User: The target is cytidine deaminase: MIDWEKLISAARAVRENAYARFSNFKVGAAILSADGRVFTGCNVENSSYGLTICAERAALFKAVSEGAKDIIALALFTDSAPPARPCGACRQVLFEFNPDLEIVSANLSGNVDKFKLSDIFPEGFRLV

The starting nanobody, numbered sequentially like the target: EVQLVESGGGLVQAGGSLRLSCVASGITVEESYLAWYRQPPGNERDWVATIYGSQTWYADSVKGRFTVSRDNAKNTLYLQMNSLEPEDTATYYCWDMYNDIWGQGTLVTVSS

Predicted structure:
Amino acid sequence: MIDWEKLISAARAVRENAYARFSNFKVGAAILSADGRVFTGCNVENSSYGLTICAERAALFKAVSEGAKDIIALALFTDSAPPARPCGACRQVLFEFNPDLEIVSANLSGNVDKFKLSDIFPEGFRLV
Amino acid sequence: EVQLVESGGGLVQAGGSLRLSCVASGITVEESYLAWYRQPPGNERDWVATIYGSQTWYADSVKGRFTVSRDNAKNTLYLQMNSLEPEDTATYYCWDMYNDIWGQGTLVTVSS
Repeated sequence: MIDWEKLISAARAVRENAYARFSNFKVGAAILSADGRVFTGCNVENSSYGLTICAERAALFKAVSEGAKDIIALALFTDSAPPARPCGACRQVLFEFNPDLEIVSANLSGNVDKFKLSDIFPEGFRLV
Repeated sequence: EVQLVESGGGLVQAGGSLRLSCVASGITVEESYLAWYRQPPGNERDWVATIYGSQTWYADSVKGRFTVSRDNAKNTLYLQMNSLEPEDTATYYCWDMYNDIWGQGTLVTVSS
């Protein structure tokens, strides 16, 4: 269906660039858009923690900035066990663009967790 | 072996309609990530529409005029093109993302 191995590999590669000096928790993200492009991002922490940008938002903002607002899949790569899921703020940001986004989260141990955004965030807010 | 065969292209006057077909073998269209692309004469290939699961997406240039759909019994992807404009003139291709397989294309010419 979707080439999840390719998407996870892109997320894994970009994770190496994470700026996570405060938490030491590196996250990589890769977004597949409807036109077949892949956009990557990693988390960028800030001393003011509320200004931290998560990997999935970094990838999404790059996709939108390059004209690819129709997203269909997201891969996350971390070293957490079990594999990490998007936080609540990131769920709402992703929901704006695709409430039924397919998501895969993988880790360094080879664990893979597959779900839809609607399974973990069924009633997000949108103004239409 | 995966094969995609487009058909239904031809000459049509501006404002007209045309339906393209892409018959698949070696995959099941119901479970597949499938897209339509087009290549205008002398230009790069442009994304047109994607279907995956219950969702569809469209390029802004065709939104509201084109509809992608599939018939699972015939294992066929369709592109319904309405309100055609001369700028829609192109060779239209279907694409299976997972296998990275393209059809041979079908030419659509829209005359003014």

Reply: All structures and outcomes here are computed predictions, untested by experiment.

User: The first mutant is Ser32→Ala in the binder's CDR1, where serine grazes target Met1. Would adopting it improve predicted binding?

Reply: No, it's a lateral move, so the starting design remains the baseline. Alanine also just brushes Met1, suggesting the hydroxyl matters little. Elsewhere, binder Gln55 loses its hydrogen bond to target Asn98.

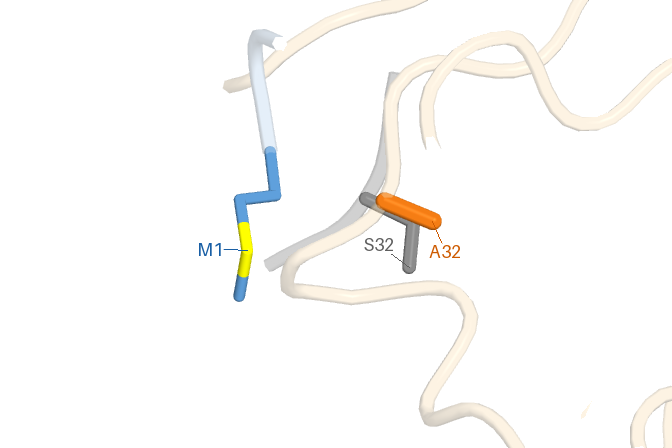
Ser32→Ala beside Met1, with the old side chain gray, the new one orange and target residues blue. These views use one predicted model apiece and draw its polar contacts as dashes; the text counts only contacts that most of the models share.

User: Next come Thr50→Asn in CDR2 and Tyr98→Phe in CDR3. Thr50 packs against target Ala34 and hydrogen-bonds to its backbone, while Tyr98 lies against target Met1, Ile2 and Asp3. Is predicted binding gained or reduced?

Reply: Greatly reduced, and both swaps are dropped. No reliable binding pose emerges, so there are no new contacts to read, and either swap could be responsible.

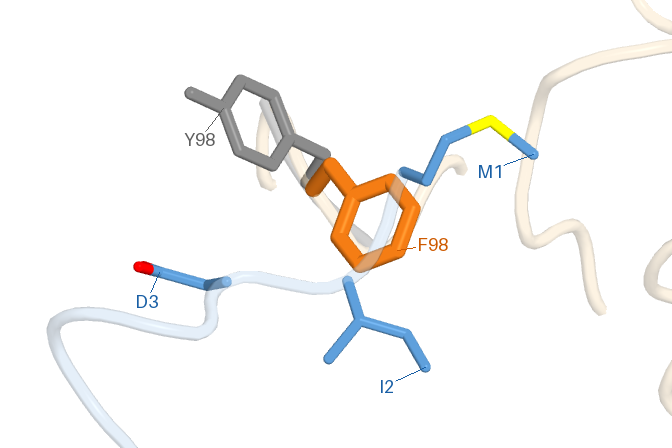
Tyr98→Phe overlaid on the baseline pose, with target Met1, Ile2 and Asp3.

User: Ser32→Thr revisits the serine at the edge of target Met1. Is predicted binding stronger or weaker?

Reply: About equal, so serine stays. Threonine hardly reaches Met1, and the Gln55 hydrogen bond again disappears. This position seems too peripheral for small changes to matter.

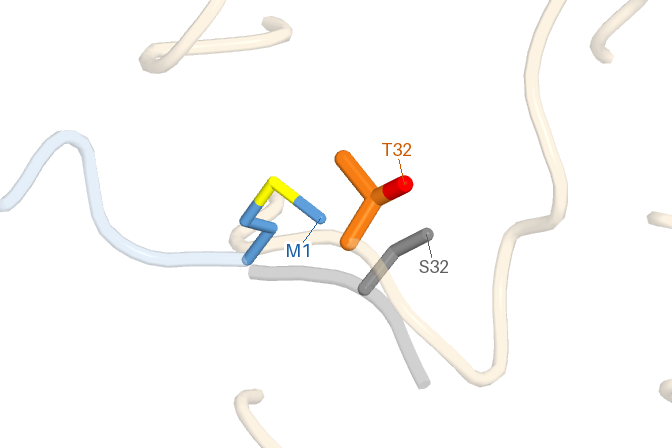
Ser32→Thr beside target Met1.

User: Gly53→Lys replaces a CDR2 residue with no stable target contact. Is this mutant predicted to bind worse than the baseline?

Reply: No, better, and it becomes the baseline. Lysine forms a salt bridge with target Glu102. Its long, positively charged side chain probably helps by reaching a carboxylate that glycine cannot.

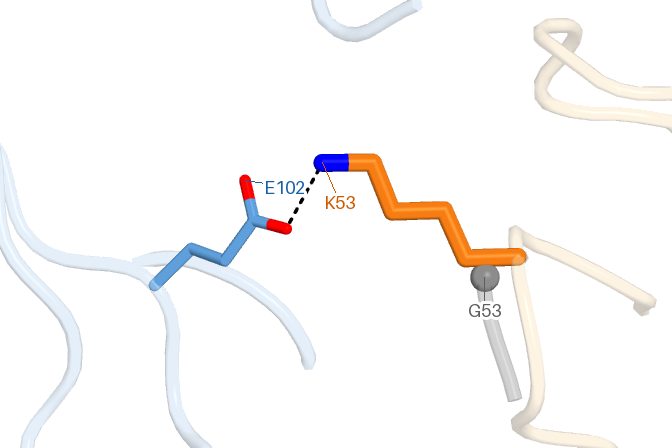
Gly53→Lys with target Glu102.

User: Now Tyr33→Pro in CDR1, with Trp57→Phe in CDR2. Tyr33 packs against target Leu32 and Ile72 and hydrogen-bonds to the backbone of target Ser33, Ala34 and Gly36. Trp57 covers target Ala34, Asp70 and Ile72. Characterise the predicted outcome.

Reply: Much improved binding, and both swaps enter the baseline. Proline gives up those hydrogen bonds and rests against Met1 and Ile72, while phenylalanine keeps tryptophan's partners. Binder Met97 gains target Gly36 but loses Ile2, and binder Tyr52 loses Met1. Smaller side chains may let the surfaces fit better, though this mutant alone cannot separate the two swaps.

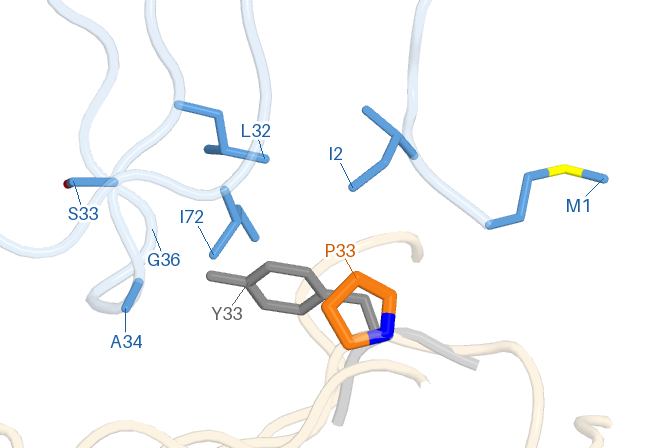
Tyr33→Pro among target Met1, Leu32, Ser33, Ala34, Gly36 and Ile72.

User: Phe57→Trp restores the larger ring over target Ala34, Asp70 and Ile72. Would it improve on the baseline in the predictions?

Reply: No, it's level, and phenylalanine stays. Tryptophan touches the same residues. Since either ring serves, the previous gain probably came from Tyr33→Pro.

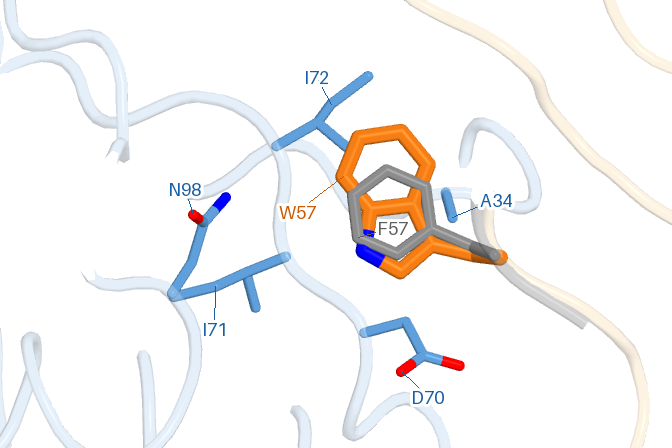
Phe57→Trp with target Ala34, Asp70 and Ile72.

User: Glu31→Val changes a CDR1 residue whose backbone hydrogen-bonds to that of target Met1. Does predicted binding rise or fall?

Reply: Neither, so Glu31 is kept. Valine makes the same bond, which needs only main-chain atoms and so probably depends little on the side chain.

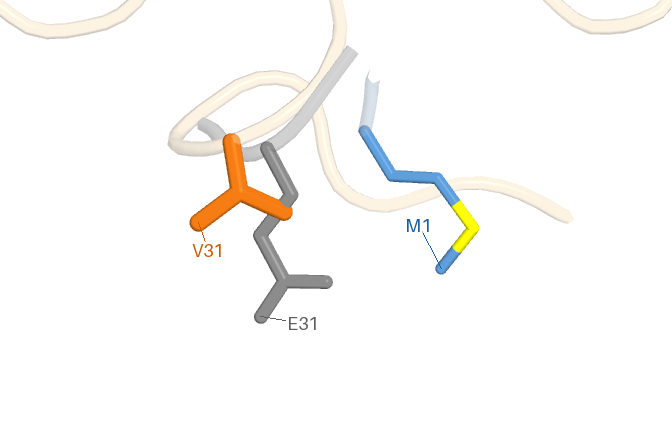
Glu31→Val beside target Met1.

User: Phe57→Ala removes the ring lying on target Ala34, Asp70 and Ile72. Stronger or weaker, as modelled?

Reply: Far weaker, so Phe57 stays. Alanine touches only Asp70. A methyl group is likely too small to cover the nonpolar side chains of Ala34 and Ile72.

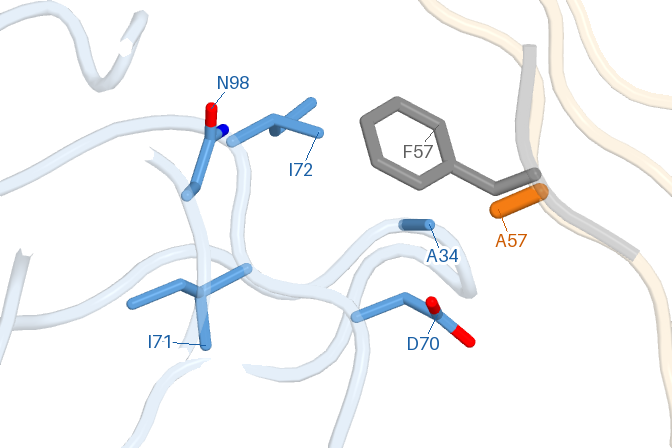
Phe57→Ala with target Ala34, Asp70 and Ile72.

User: Take Phe57→Leu with Tyr98→Thr. Phe57 sits on that same patch, and Tyr98 on the target's first three residues. Is this mutant expected to bind worse?

Reply: Yes, and neither swap is kept. Leucine retains all of phenylalanine's partners. Threonine loses Ile2, still touches Met1 and Asp3, and hydrogen-bonds to the Met1 backbone. Binder Ser32 also bonds to that backbone, while binder Pro33 gains Ile2 and Trp47 gains Asp70. These additions may not make up for two broad aromatic surfaces, but the cost cannot be assigned to either swap.

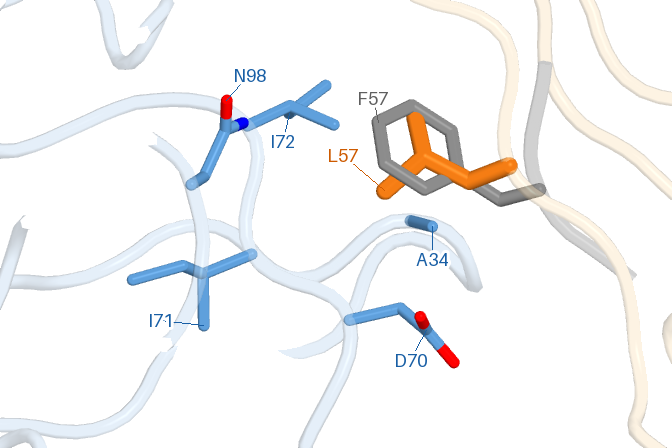
Phe57→Leu with target Ala34, Asp70 and Ile72.

User: Next is Tyr52→Leu in CDR2, with Tyr98→Lys. Tyr52 packs against target Ile2 and Glu102 and hydrogen-bonds to the latter, while Tyr98 spans target Met1 to Asp3. How would you describe the predicted outcome?

Reply: Impaired binding, so the baseline holds. Leucine touches only Ile72, Lys98 touches only Asp3, and binder Lys53 loses its salt bridge. Weaker holds on Glu102 and the target's N-terminus could both contribute.

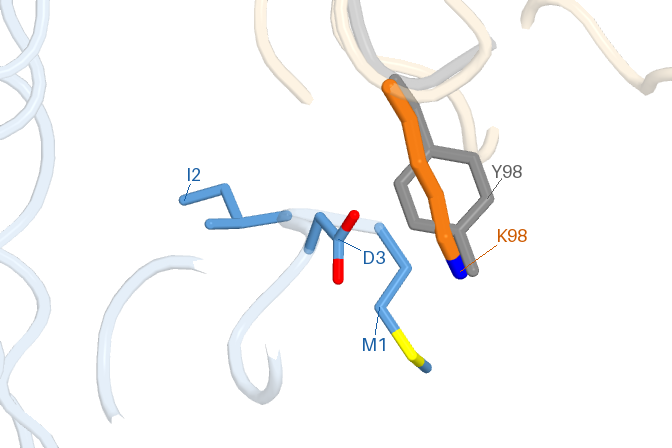
Tyr98→Lys with target Met1, Ile2 and Asp3.

User: Tyr58→Arg alters a CDR2 residue that only skims target Asp70. Would switching to it improve predicted binding?

Reply: No, it's a sideways step, and tyrosine stays. Arginine also makes only glancing contact, apparently too distant for its charge to pair with Asp70.

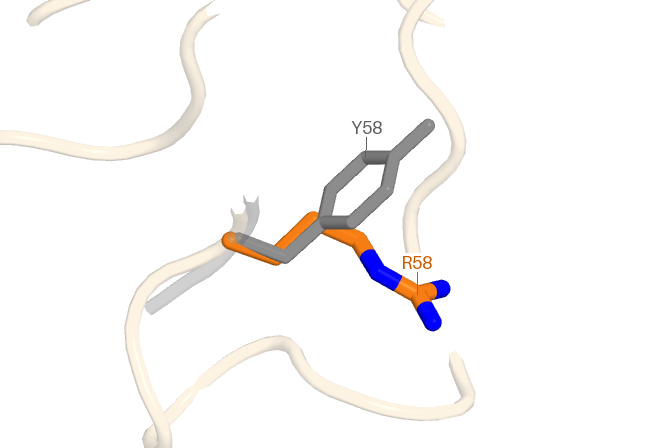
Tyr58→Arg, with no target residue close enough to be drawn.

User: Phe57→Arg puts a charge where the ring meets target Ala34, Asp70 and Ile72. Is binding gained or reduced in the prediction?

Reply: Sharply reduced, so the swap is discarded. The mutant has no dependable pose. Despite the nearby Asp70, burying a charge against Ala34 and Ile72 is plausibly costly.

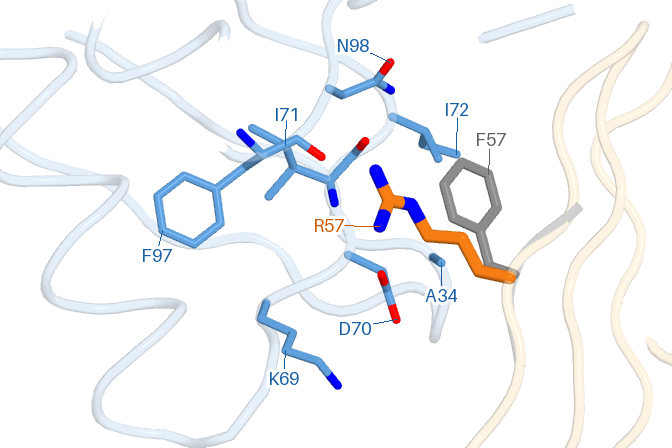
Phe57→Arg overlaid on the baseline pose, with target Ala34, Lys69, Asp70 and Ile72.

User: Tyr52→Asp replaces the ring that touches target Ile2 and hydrogen-bonds to Glu102. Is computed binding stronger or weaker?

Reply: Weaker, and Tyr52 remains. Aspartate loses the packing and the hydrogen bond, and sets its negative charge near Glu102, where repulsion probably adds to the loss.

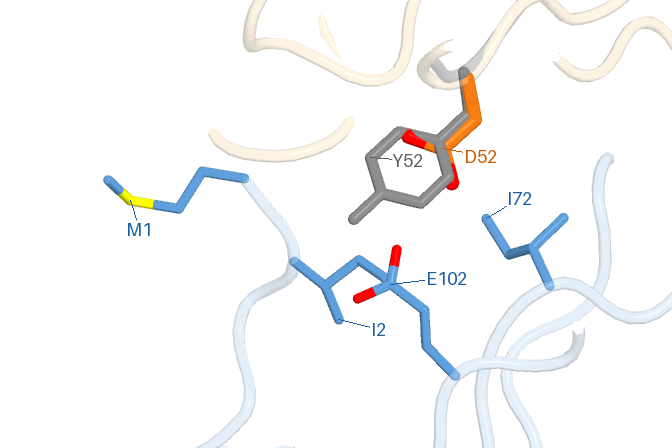
Tyr52→Asp with target Met1, Ile2, Ile72 and Glu102.

User: Tyr52→Trp offers a larger ring at that contact with target Ile2 and Glu102. Is it predicted to bind worse?

Reply: No, it is equivalent, and the baseline is unchanged. Tryptophan packs against Met1 and Ile2 and still hydrogen-bonds to Glu102, while binder Pro33 gains Ile2. An aromatic ring with a hydrogen-bond donor seems to suit this position.

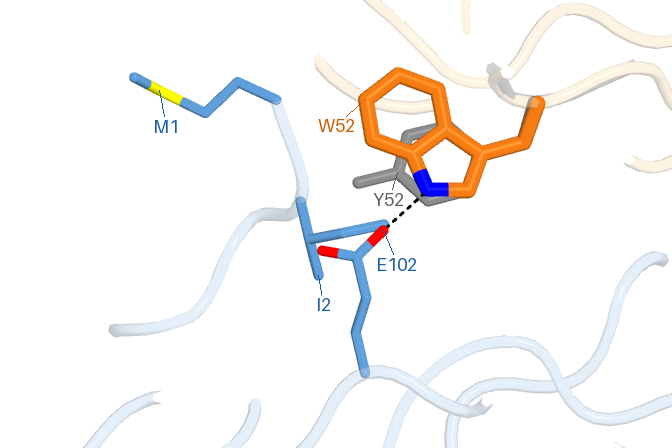
Tyr52→Trp with target Met1, Ile2 and Glu102.

User: Pro33→Phe enlarges the binder residue resting on target Met1 and Ile72. Characterise the modelled outcome.

Reply: Impaired binding, so proline stays. Phenylalanine contacts Leu32, Ala34 and Ile72. Binder Tyr52 gains Met1 and Ile72, and binder Met97 trades Gly36 for Ile2. This resembles the arrangement with Tyr33, suggesting that a bulky ring here hinders the fit despite its extra contacts.

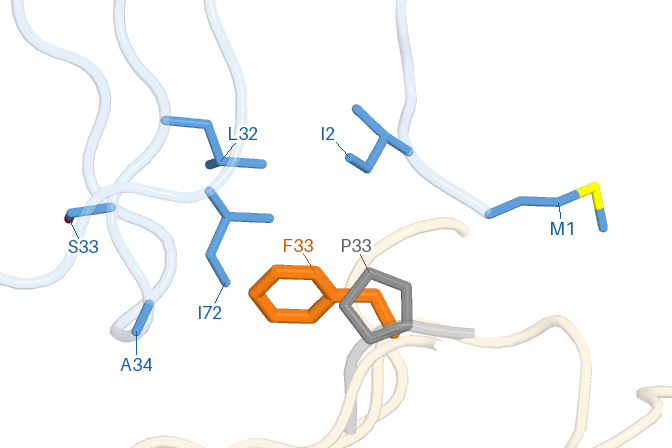
Pro33→Phe among target Met1, Ile2, Leu32, Ser33, Ala34 and Ile72.

User: Pro33→Val puts a branched side chain at that contact with target Met1 and Ile72. Would adopting it improve predicted binding?

Reply: Yes, an improvement, and it becomes the baseline. Valine packs against Ile72 alone, so the contacts don't explain the gain. It may stay compact while freeing the backbone from proline's constraint.

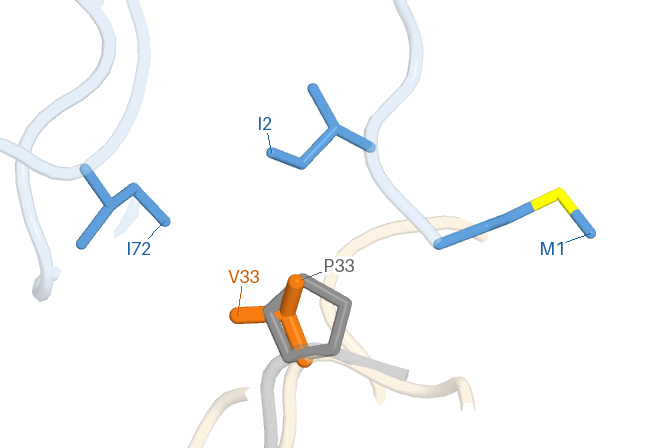
Pro33→Val with target Met1, Ile2 and Ile72.

User: Which design is best overall?

Reply: The one carrying Tyr33→Val, Gly53→Lys and Trp57→Phe. It has a confidently modelled interface and is predicted to bind far better than the start.

Its sequence: EVQLVESGGGLVQAGGSLRLSCVASGITVEESVLAWYRQPPGNERDWVATIYKSQTFYADSVKGRFTVSRDNAKNTLYLQMNSLEPEDTATYYCWDMYNDIWGQGTLVTVSS

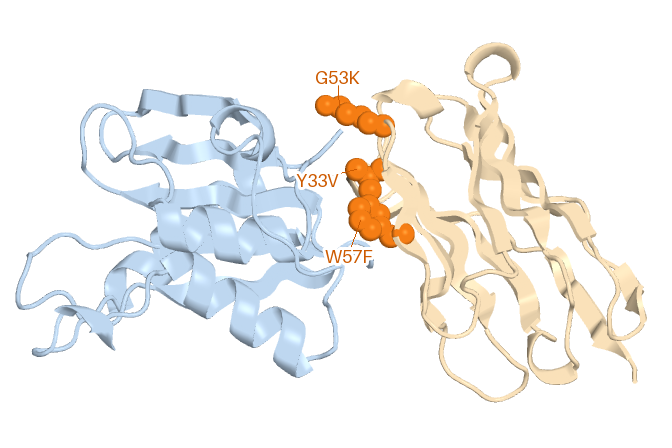
The whole final complex, with the target pale blue, the binder pale orange and the changed side chains as orange spheres.

User: What does this target want from a binder?

Reply: The predictions favor nonpolar cover for target Ala34 and Ile72, from a compact residue at binder position 33, preferably valine, and phenylalanine or tryptophan at 57. At target Glu102, they favor a hydrogen-bonding aromatic at binder position 52 and lysine at 53.

Binder Thr50 on target Ala34 and Tyr98 along the target's N-terminus look worth keeping, though neither was changed alone. The binder's Tyr37, Trp47, Gln55, Asp60, Trp95 and Met97 also make contacts but were never varied. Positions 31, 32 and 58 tolerated the swaps tried without benefit.

The predictions argue against a bulky ring at binder position 33, a tiny or positively charged side chain at 57, and a negative charge at 52 facing target Glu102.